Antibody Fv variants against an Acetobacter DUF1491 family protein

The target is a DUF1491 family protein from Acetobacter, and the binder is an antibody Fv.

Target sequence: MSSDTPPRLRTDLVARALLRQSGLDGRSAMLLRKGDPDAGGILVVLAGRNGEGIVLSQTRTDAGEPAWRRGTGTDPVPPEQIQTYIDRQLQYDPDLWVLEIETTDFSPPFEAILI

Starting Fv: VH: EVQLVESGGGLVQPGGSLRLSCAASGFTFSRAWMNWVRQAPGKGLEWVGEILSKINSYTTHYAESVKGRFTISRDDSKNSLYLQMNSLKTEDTAVYYCARLFQEEYSGSEPLWEGDPWGQGTTVTVSS VL: DIVMTQTPLSLSVTPGQPASISCKSSQSLEYSDKYVFLNWVLQKPGQSPQRLIYENSNRASGVPDRFSGSGSGTDFTLKISRVEAEDVGVYYCMQDSNRLTFGQGTKLEIK

Computed backbone of the complex, before any changes:
Amino acid sequence: MSSDTPPRLRTDLVARALLRQSGLDGRSAMLLRKGDPDAGGILVVLAGRNGEGIVLSQTRTDAGEPAWRRGTGTDPVPPEQIQTYIDRQLQYDPDLWVLEIETTDFSPPFEAILI
Amino acid sequence: EVQLVESGGGLVQPGGSLRLSCAASGFTFSRAWMNWVRQAPGKGLEWVGEILSKINSYTTHYAESVKGRFTISRDDSKNSLYLQMNSLKTEDTAVYYCARLFQEEYSGSEPLWEGDPWGQGTTVTVSS
Amino acid sequence: DIVMTQTPLSLSVTPGQPASISCKSSQSLEYSDKYVFLNWVLQKPGQSPQRLIYENSNRASGVPDRFSGSGSGTDFTLKISRVEAEDVGVYYCMQDSNRLTFGQGTKLEIK
């Protein structure tokens, strides 16, 4: 019954597709946490070589378009701060999916509006 | 190399209980999503349930046929997966496998999850 | 749950001849016509199951090229171009888009 809503796909399909796209782009990646398969949100950890990174979280532009926010800020943070951020987000929203994607420039391997 | 070894199978009467174990090695067990799959004699494969990693709060999901009777648990310090089976029925007679299935992990373009082995299985027989 | 239906349930093949197994799912297993959450698993006699094909058409490591997978949407096919004696066993299709579900299995035997 849930598959008829065109602009929003099931989250399990979106999350897995983002991960497989990252693999096709040659980036190491891992599905760390399964969230709500139908309507969950997605966190993407862009992880650097030394474990530092940025966590992207889903949001919308002022015009209502899907977008991503750098939840940990514009600069990469240490692994401990990544984990603290993720833990906090999950405390408030246990339906979140978490993906980890290797990066060298802290940009996503998928088309994204970043705000 | 990845290894999974199930144990704890045996003969039990209907209504009884049994606890299966799965010892894992060769991968980072604490990050892995683990599954139990069973196969009744002469029948096909049936997913029993899963237990996710610590970041998933060790969330479990079960097939409807076992929900309420079976409990999956894990001990990351011992690299061990468990299946507690209560209120056993003759329909639960099967070989039980543990496996790490379908947690996508890539090393560059290489899909690491495609080569994960299943264990050898442990046999549970439920009969009077 | 997503229901997976295989045909035939049993197949007897002369060595060297082709074989074909069909699998239908109750829901589409595709995302954007690129990502397919269908797998084929082989269980040889007396052995644990092993993955044969992932993402519909990709052979797992060590799988001979006489095995191929194809299909889209809800209809999928596993083909063996030339059956050999070591190919005997039970073949399952399996979806991994939402909880794991398996087809009933197709037992392949040699005539």
């Amino acid at each position: 019954m849930s598959s008829d809503t065109p602009p929003r796909l099931r989250t399990d399909l979106v999350a897995r597709a983002l991960l497989r796209q990252s693999g096709l782009d040659g980036r190491s990646a891992m599905l760390l946490r399964k969230g709500d398969p139908d309507a969950g949100g997605i966190l993407v950890v862009l992880a650097g070589r030394n474990g530092e990174g940025i966590v992207l979280s889903q949001t919308r532009t002022d015009a209502g378009e899907p977008a991503w926010r750098r939840g940990t800020g514009t600069d990469p943070v240490p692994p401990e701060q990544i984990q603290t951020y993720i833990d906090r987000q999950l405390q408030y929203d246990p339906d979140l999916w978490v993906l980890e994607i290797e990066t060298t420039d802290f940009s996503p391997p998928f088309e994204a509006i970043l705000i | 190399e990845v290894q999974l070894v199930e144990s704890g199978g045996g003969l039990v009467q209907p209504g009884g209980s049994l606890r299966l174990s799965c010892a894992a090695s060769g991968f980072t067990f604490s990050r892995a999503w683990m599954n139990w799959v069973r196969q009744a004699p002469g029948k096909g494969l049936e997913w029993v349930g899963e237990i996710l990693s610590k970041i998933n709060s060790y969330t479990t999901h079960y097939a409807e046929s076992v929900k309420g009777r079976f409990t999956i648990s894990r001990d990351d310090s011992k690299n061990s997966l468990y299946l507690q089976m209560n209120s056993l029925k003759t329909e639960d007679t099967a070989v039980y496998y543990c496996a790490r299935l379908f947690q996508e992990e890539y090393s560059g373009s290489e899909p690491l999850w495609e080569g994960d082995p299943w264990g050898q299985g442990t046999t549970v027989t439920v009969s009077s | 749950d997503i229901v997976m239906t295989q045909t035939p349930l049993s197949l007897s093949v002369t060595p060297g001849q082709p074989a074909s197994i069909s699998c239908k799912s109750s829901q589409s297993l595709e995302y954007s016509d690129k990502y397919v959450f269908l797998n084929w698993v082989l269980q040889k006699p007396g052995q644990s199951p092993q993955r044969l094909i992932y993402e519909n058409s990709n052979r797992a490591s060590g799988v001979p090229d006489r095995f191929s997978g194809s299909g889209s949407g809800t209809d999928f096919t596993l083909k063996i171009s030339r059956v050999e004696a070591e190919d005997v066993g039970v073949y399952y299709c399996m979806q991994d888009s939402n909880r794991l579900t398996f087809g009933q299995g197709t037992k392949l035997e040699i005539k």

The site centres on a target helix carrying Arg16 and Arg20 and a strand running from Ser28 to Arg33, followed by Lys34. The light chain (LC) mainly covers the helix, while the heavy chain (HC) follows the strand and reaches the helix with CDR-H3. Binder residues are marked HC or LC and numbered sequentially along each chain; unmarked residues are the target's. All structures and binding changes here come from computation, with nothing measured at the bench.

1. When HC I55L/LC E30S is introduced, the predicted complex is tighter than with the starting Fv. HC Leu55 in CDR-H2 does what the isoleucine does, resting against Leu32, Arg33 and Val98 with a backbone hydrogen bond to Arg33. LC position 30 has no consistent target contact either way, and HC Asn56 loses its hydrogen bond to the Leu32 backbone. The contacts don't explain the gain, and neither change can be credited alone. Both go forward as the baseline.

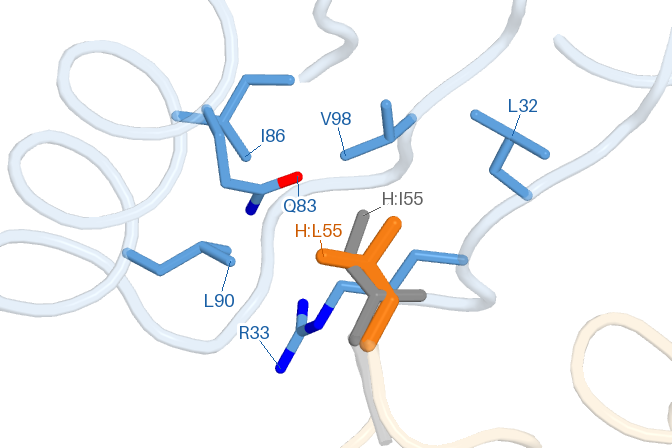
HC I55L beside Leu32, Arg33 and Val98, with the old side chain gray, the new one orange and target residues blue. These views use one predicted model apiece and draw its polar contacts as dashes; the text counts only contacts that most of the models share.

2. Should the binder carry HC F102Y, its affinity is predicted to fall sharply. HC Phe102 in CDR-H3 only grazes Arg16 and Lys34, yet with tyrosine the Fv cannot be placed reliably. The added hydroxyl may lack room or a hydrogen-bonding partner. The baseline keeps phenylalanine.

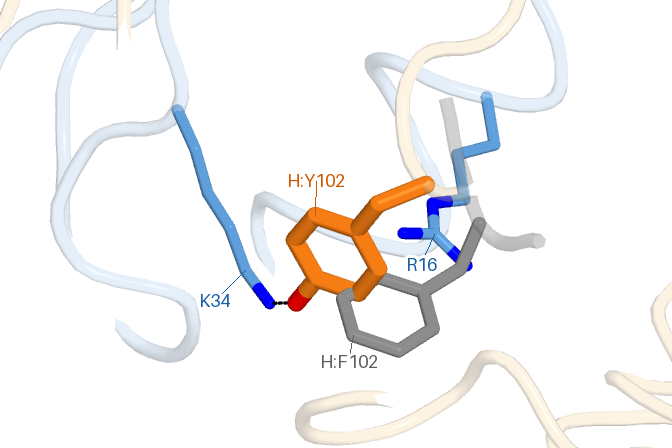
HC F102Y with target Arg16 and Lys34.

3. From what the model says, HC R31Y likely diminishes binding a great deal. HC Arg31 in CDR-H1 lies against Met30 and Leu32 and forms a salt bridge with Glu100. Tyrosine replaces a flexible cation with a neutral ring, but the variant gives no dependable pose, so the cause of the drop stays open. The change is discarded.

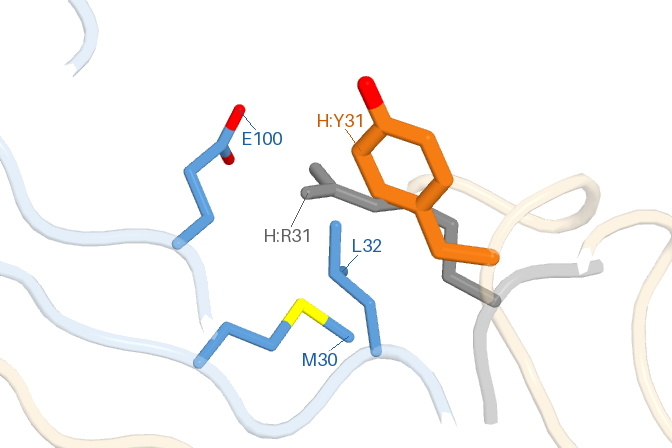
HC R31Y near target Met30, Leu32 and Glu100.

4. With HC Y106E, the modelled complex is much weaker. HC Tyr106 in CDR-H3 covers Leu19, Arg20 and Gly23 on the helix while its backbone pairs with that of Ala29. The glutamate variant has no well-defined binding mode, plausibly because a small charged group cannot replace a broad ring on this surface. Tyrosine stays.

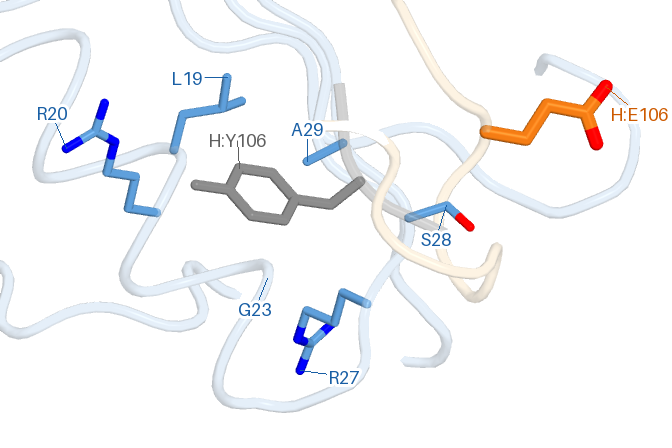
HC Y106E laid onto the baseline pose, with target Leu19, Arg20, Gly23 and Ala29.

5. Should the binder carry HC S53N, its expected affinity falls. HC Ser53 in CDR-H2 hydrogen-bonds to the Leu32 backbone, whereas asparagine leaves the pose uncertain. A bond to the main chain needs precise spacing, which the longer amide may not offer. The baseline is unchanged.

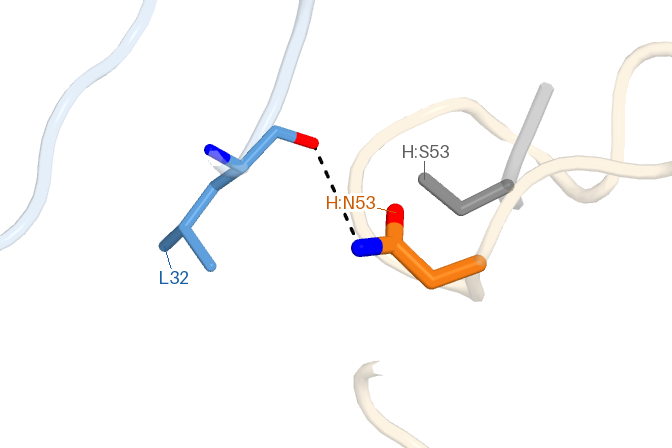
HC S53N next to target Leu32.

6. Going by the model, LC S97T likely enhances binding. Serine and threonine at this CDR-L3 position both just brush Arg10, Asp12, Leu13 and Arg16, and elsewhere HC Tyr106 loses contact with Gly23. Threonine keeps the hydroxyl and adds a methyl that might steady the loop, though the contacts show no clear cause. This design becomes the baseline.

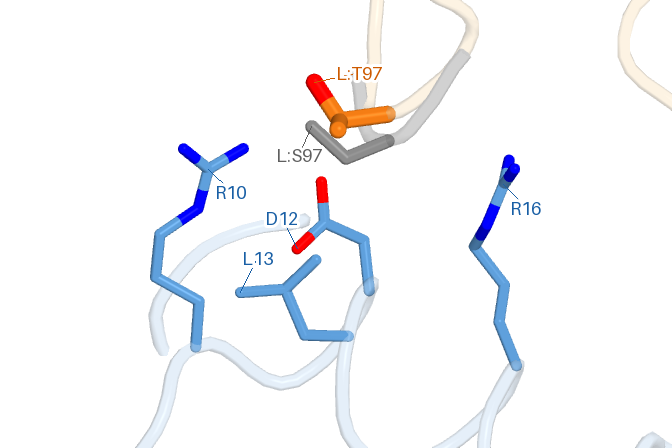
LC S97T among target Arg10, Asp12, Leu13 and Arg16.

7. When HC E105N/LC K34F is introduced, the computed complex is far weaker. HC Asn105 sits against Met30 as the glutamate does, and LC Phe34, like the lysine, hardly reaches Arg20. LC Asp96 loses its backbone hydrogen bond to Arg16. Each change removes a charge and could disturb its loop, but their effects cannot be separated. Neither is kept.

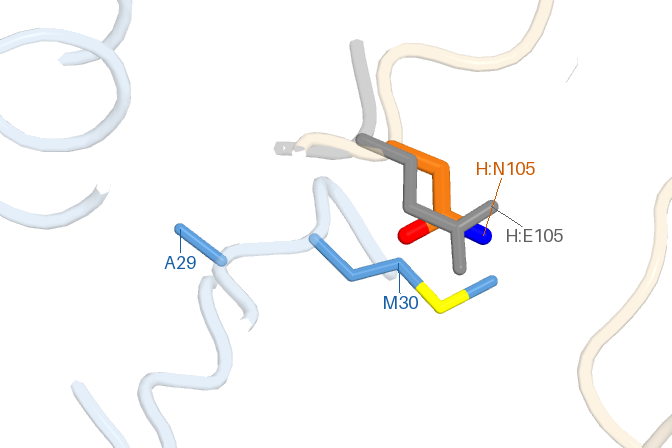
HC E105N with target Ala29 and Met30.

8. If the binder carries HC W33R, its predicted affinity drops. HC Trp33 in CDR-H1 spreads across Leu31, Leu32, Arg33 and Lys34. Arginine gives up that packing and puts a positive charge close to Lys34, which probably adds repulsion. HC Tyr106 regains Gly23, but LC Tyr31 loses Leu13 and LC Asp96 loses its backbone bond to Arg16. Tryptophan stays.

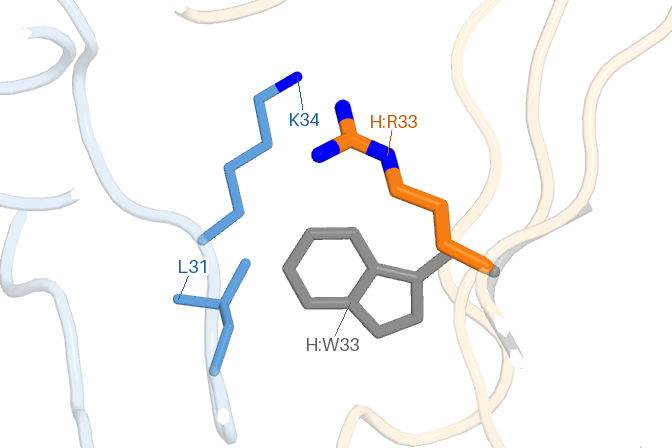
HC W33R near target Leu31 and Lys34, with the previous binder laid onto the new pose.

9. The model suggests that HC E105V greatly diminishes binding. HC Glu105 leans on Met30, and with valine no trustworthy pose emerges. A hydrophobic residue might seem a natural partner for methionine, but this position lies between CDR-H3 residues that pair with the target's backbone. Glutamate's length or charge may help maintain that arrangement, which would also fit design 7. The baseline retains it.

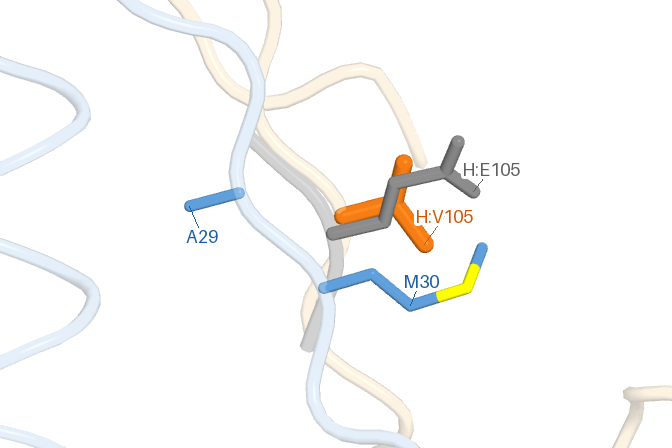
HC E105V beside target Ala29 and Met30.

10. When LC T97R is introduced, the predicted complex is much weaker. LC Thr97 skims Arg10, Asp12, Leu13 and Arg16, while the arginine variant cannot be positioned with confidence. Although Asp12 offers a possible partner, a long cation would probably be crowded here and repelled by Arg10 and Arg16. Threonine remains.

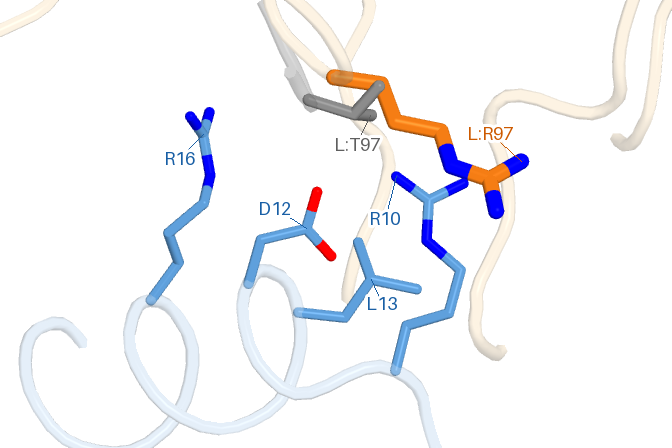
LC T97R laid onto the baseline pose, with target Arg10, Asp12, Leu13 and Arg16.

11. Should the binder carry HC R31Q/LC Y31I, its affinity is expected to fall steeply. In the baseline, HC Arg31 touches Met30 and pairs with Glu100, and LC Tyr31 in CDR-L1 covers Leu9, Leu13, Val14 and Ala17. The variant yields no reliable pose. Isoleucine may be too short to span that hydrophobic patch, but the pair doesn't reveal which change is responsible. Both are dropped.

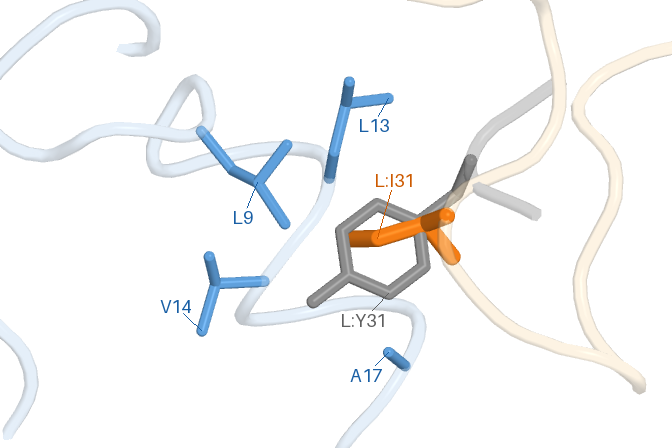
LC Y31I with target Leu9, Leu13, Val14 and Ala17.

12. From what the model says, HC N56L/S107G likely weakens binding severely. HC Asn56 contacts Arg33 and hydrogen-bonds to the Lys34 backbone, whereas leucine merely rests on Lys34. HC position 107 stays marginal beside Arg27 and Ser28, and as glycine also nears Gly26. The pose shifts: HC Arg31 and HC Leu55 pick up Leu31 and HC Gly108 bonds to Gly26, but HC Trp33 loses Leu31 and Lys34, and LC Tyr31 loses Leu13. A missing polar anchor, a looser CDR-H3 or both could be the cause. The baseline stands.

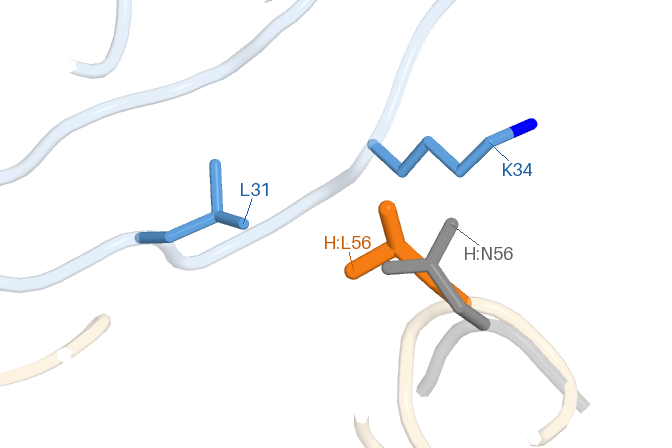
HC N56L near target Leu31 and Lys34, with the previous binder laid onto the new pose.

13. When HC E104Q is introduced, the modelled complex is far tighter. HC Glu104 in CDR-H3 lies against Arg16 and forms a salt bridge with it. Glutamine gives that up, keeps the backbone pairing with Leu31, and adds contact with Met30 and a side-chain hydrogen bond to the Leu31 backbone. LC Thr97 also settles against Asp12. Unlike a carboxylate, an amide can donate a hydrogen bond, which probably suits the strand edge better. This is the new baseline.

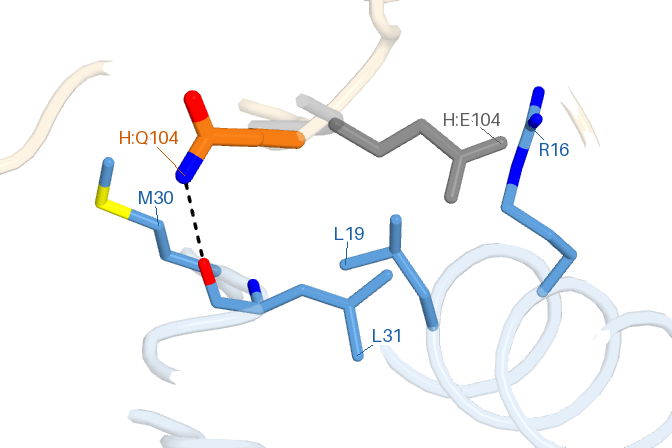
HC E104Q with target Arg16, Leu19, Met30 and Leu31.

14. Should the binder carry HC R31N, its predicted affinity holds about steady. Asparagine keeps the Met30 contact but loses arginine's contact with Leu32 and its salt bridge to Glu100. That bridge appears dispensable in this baseline, perhaps because water competes for the charges. With no clear gain, arginine stays.

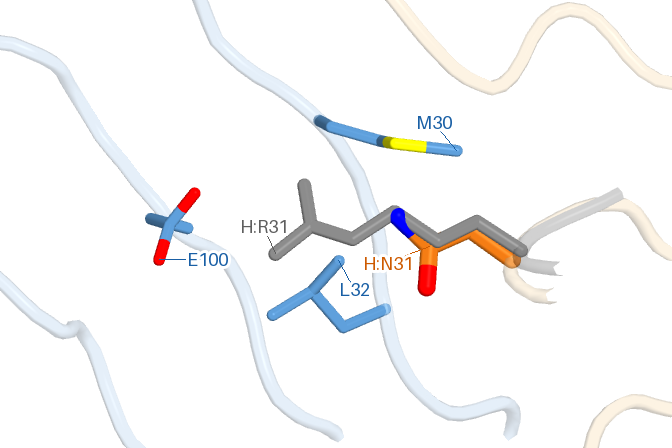
HC R31N beside target Met30, Leu32 and Glu100.

15. According to the model, HC R31F likely has little effect on binding. Phenylalanine also keeps Met30 while giving up Leu32 and Glu100, so a ring is tolerated here. The contrast with tyrosine in design 3 could reflect the hydroxyl or the earlier baseline, which lacks LC S97T and HC E104Q. The change is not carried forward.

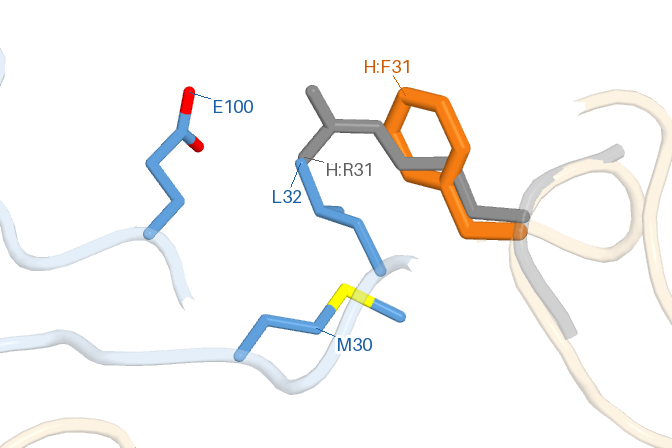
HC R31F with target Met30, Leu32 and Glu100.

The best overall is design 13, which combines HC I55L/E104Q with LC E30S/S97T. It is predicted to bind far better than the starting Fv, and its interface is modelled with confidence.

Final Fv: VH: EVQLVESGGGLVQPGGSLRLSCAASGFTFSRAWMNWVRQAPGKGLEWVGEILSKLNSYTTHYAESVKGRFTISRDDSKNSLYLQMNSLKTEDTAVYYCARLFQQEYSGSEPLWEGDPWGQGTTVTVSS VL: DIVMTQTPLSLSVTPGQPASISCKSSQSLSYSDKYVFLNWVLQKPGQSPQRLIYENSNRASGVPDRFSGSGSGTDFTLKISRVEAEDVGVYYCMQDTNRLTFGQGTKLEIK

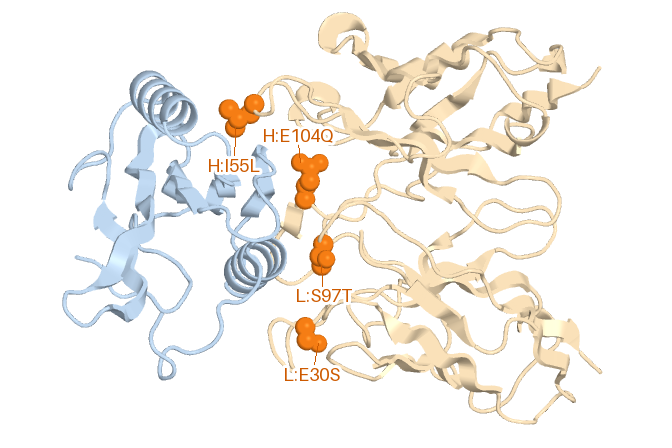
The whole final complex, with the target pale blue, the binder pale orange and side chains that differ from the start as orange spheres.

Along the target strand, the predictions favor well-placed hydrogen bonds to the backbone, flanked by broad packing. That means a neutral amide at HC 104, a small serine at HC 53 and tryptophan at HC 33, with glutamate retained at HC 105. HC Leu55 and HC Asn56 fit this picture, though each is tested only in a paired change. HC 31 accepts arginine, asparagine or phenylalanine in the best design.

Around the helix, the predictions favor aromatic side chains at HC Tyr106, HC Phe102 and, less certainly, LC Tyr31, plus a compact threonine at LC 97. In the final model, the untested acidic residues LC Asp96, LC Glu55 and HC Glu50 pair with Arg16, Arg20 and Lys34, respectively. The things to avoid are new positive charge beside this basic surface, charged replacements for the packing rings, and even modest additions of bulk at HC 53 or HC 102.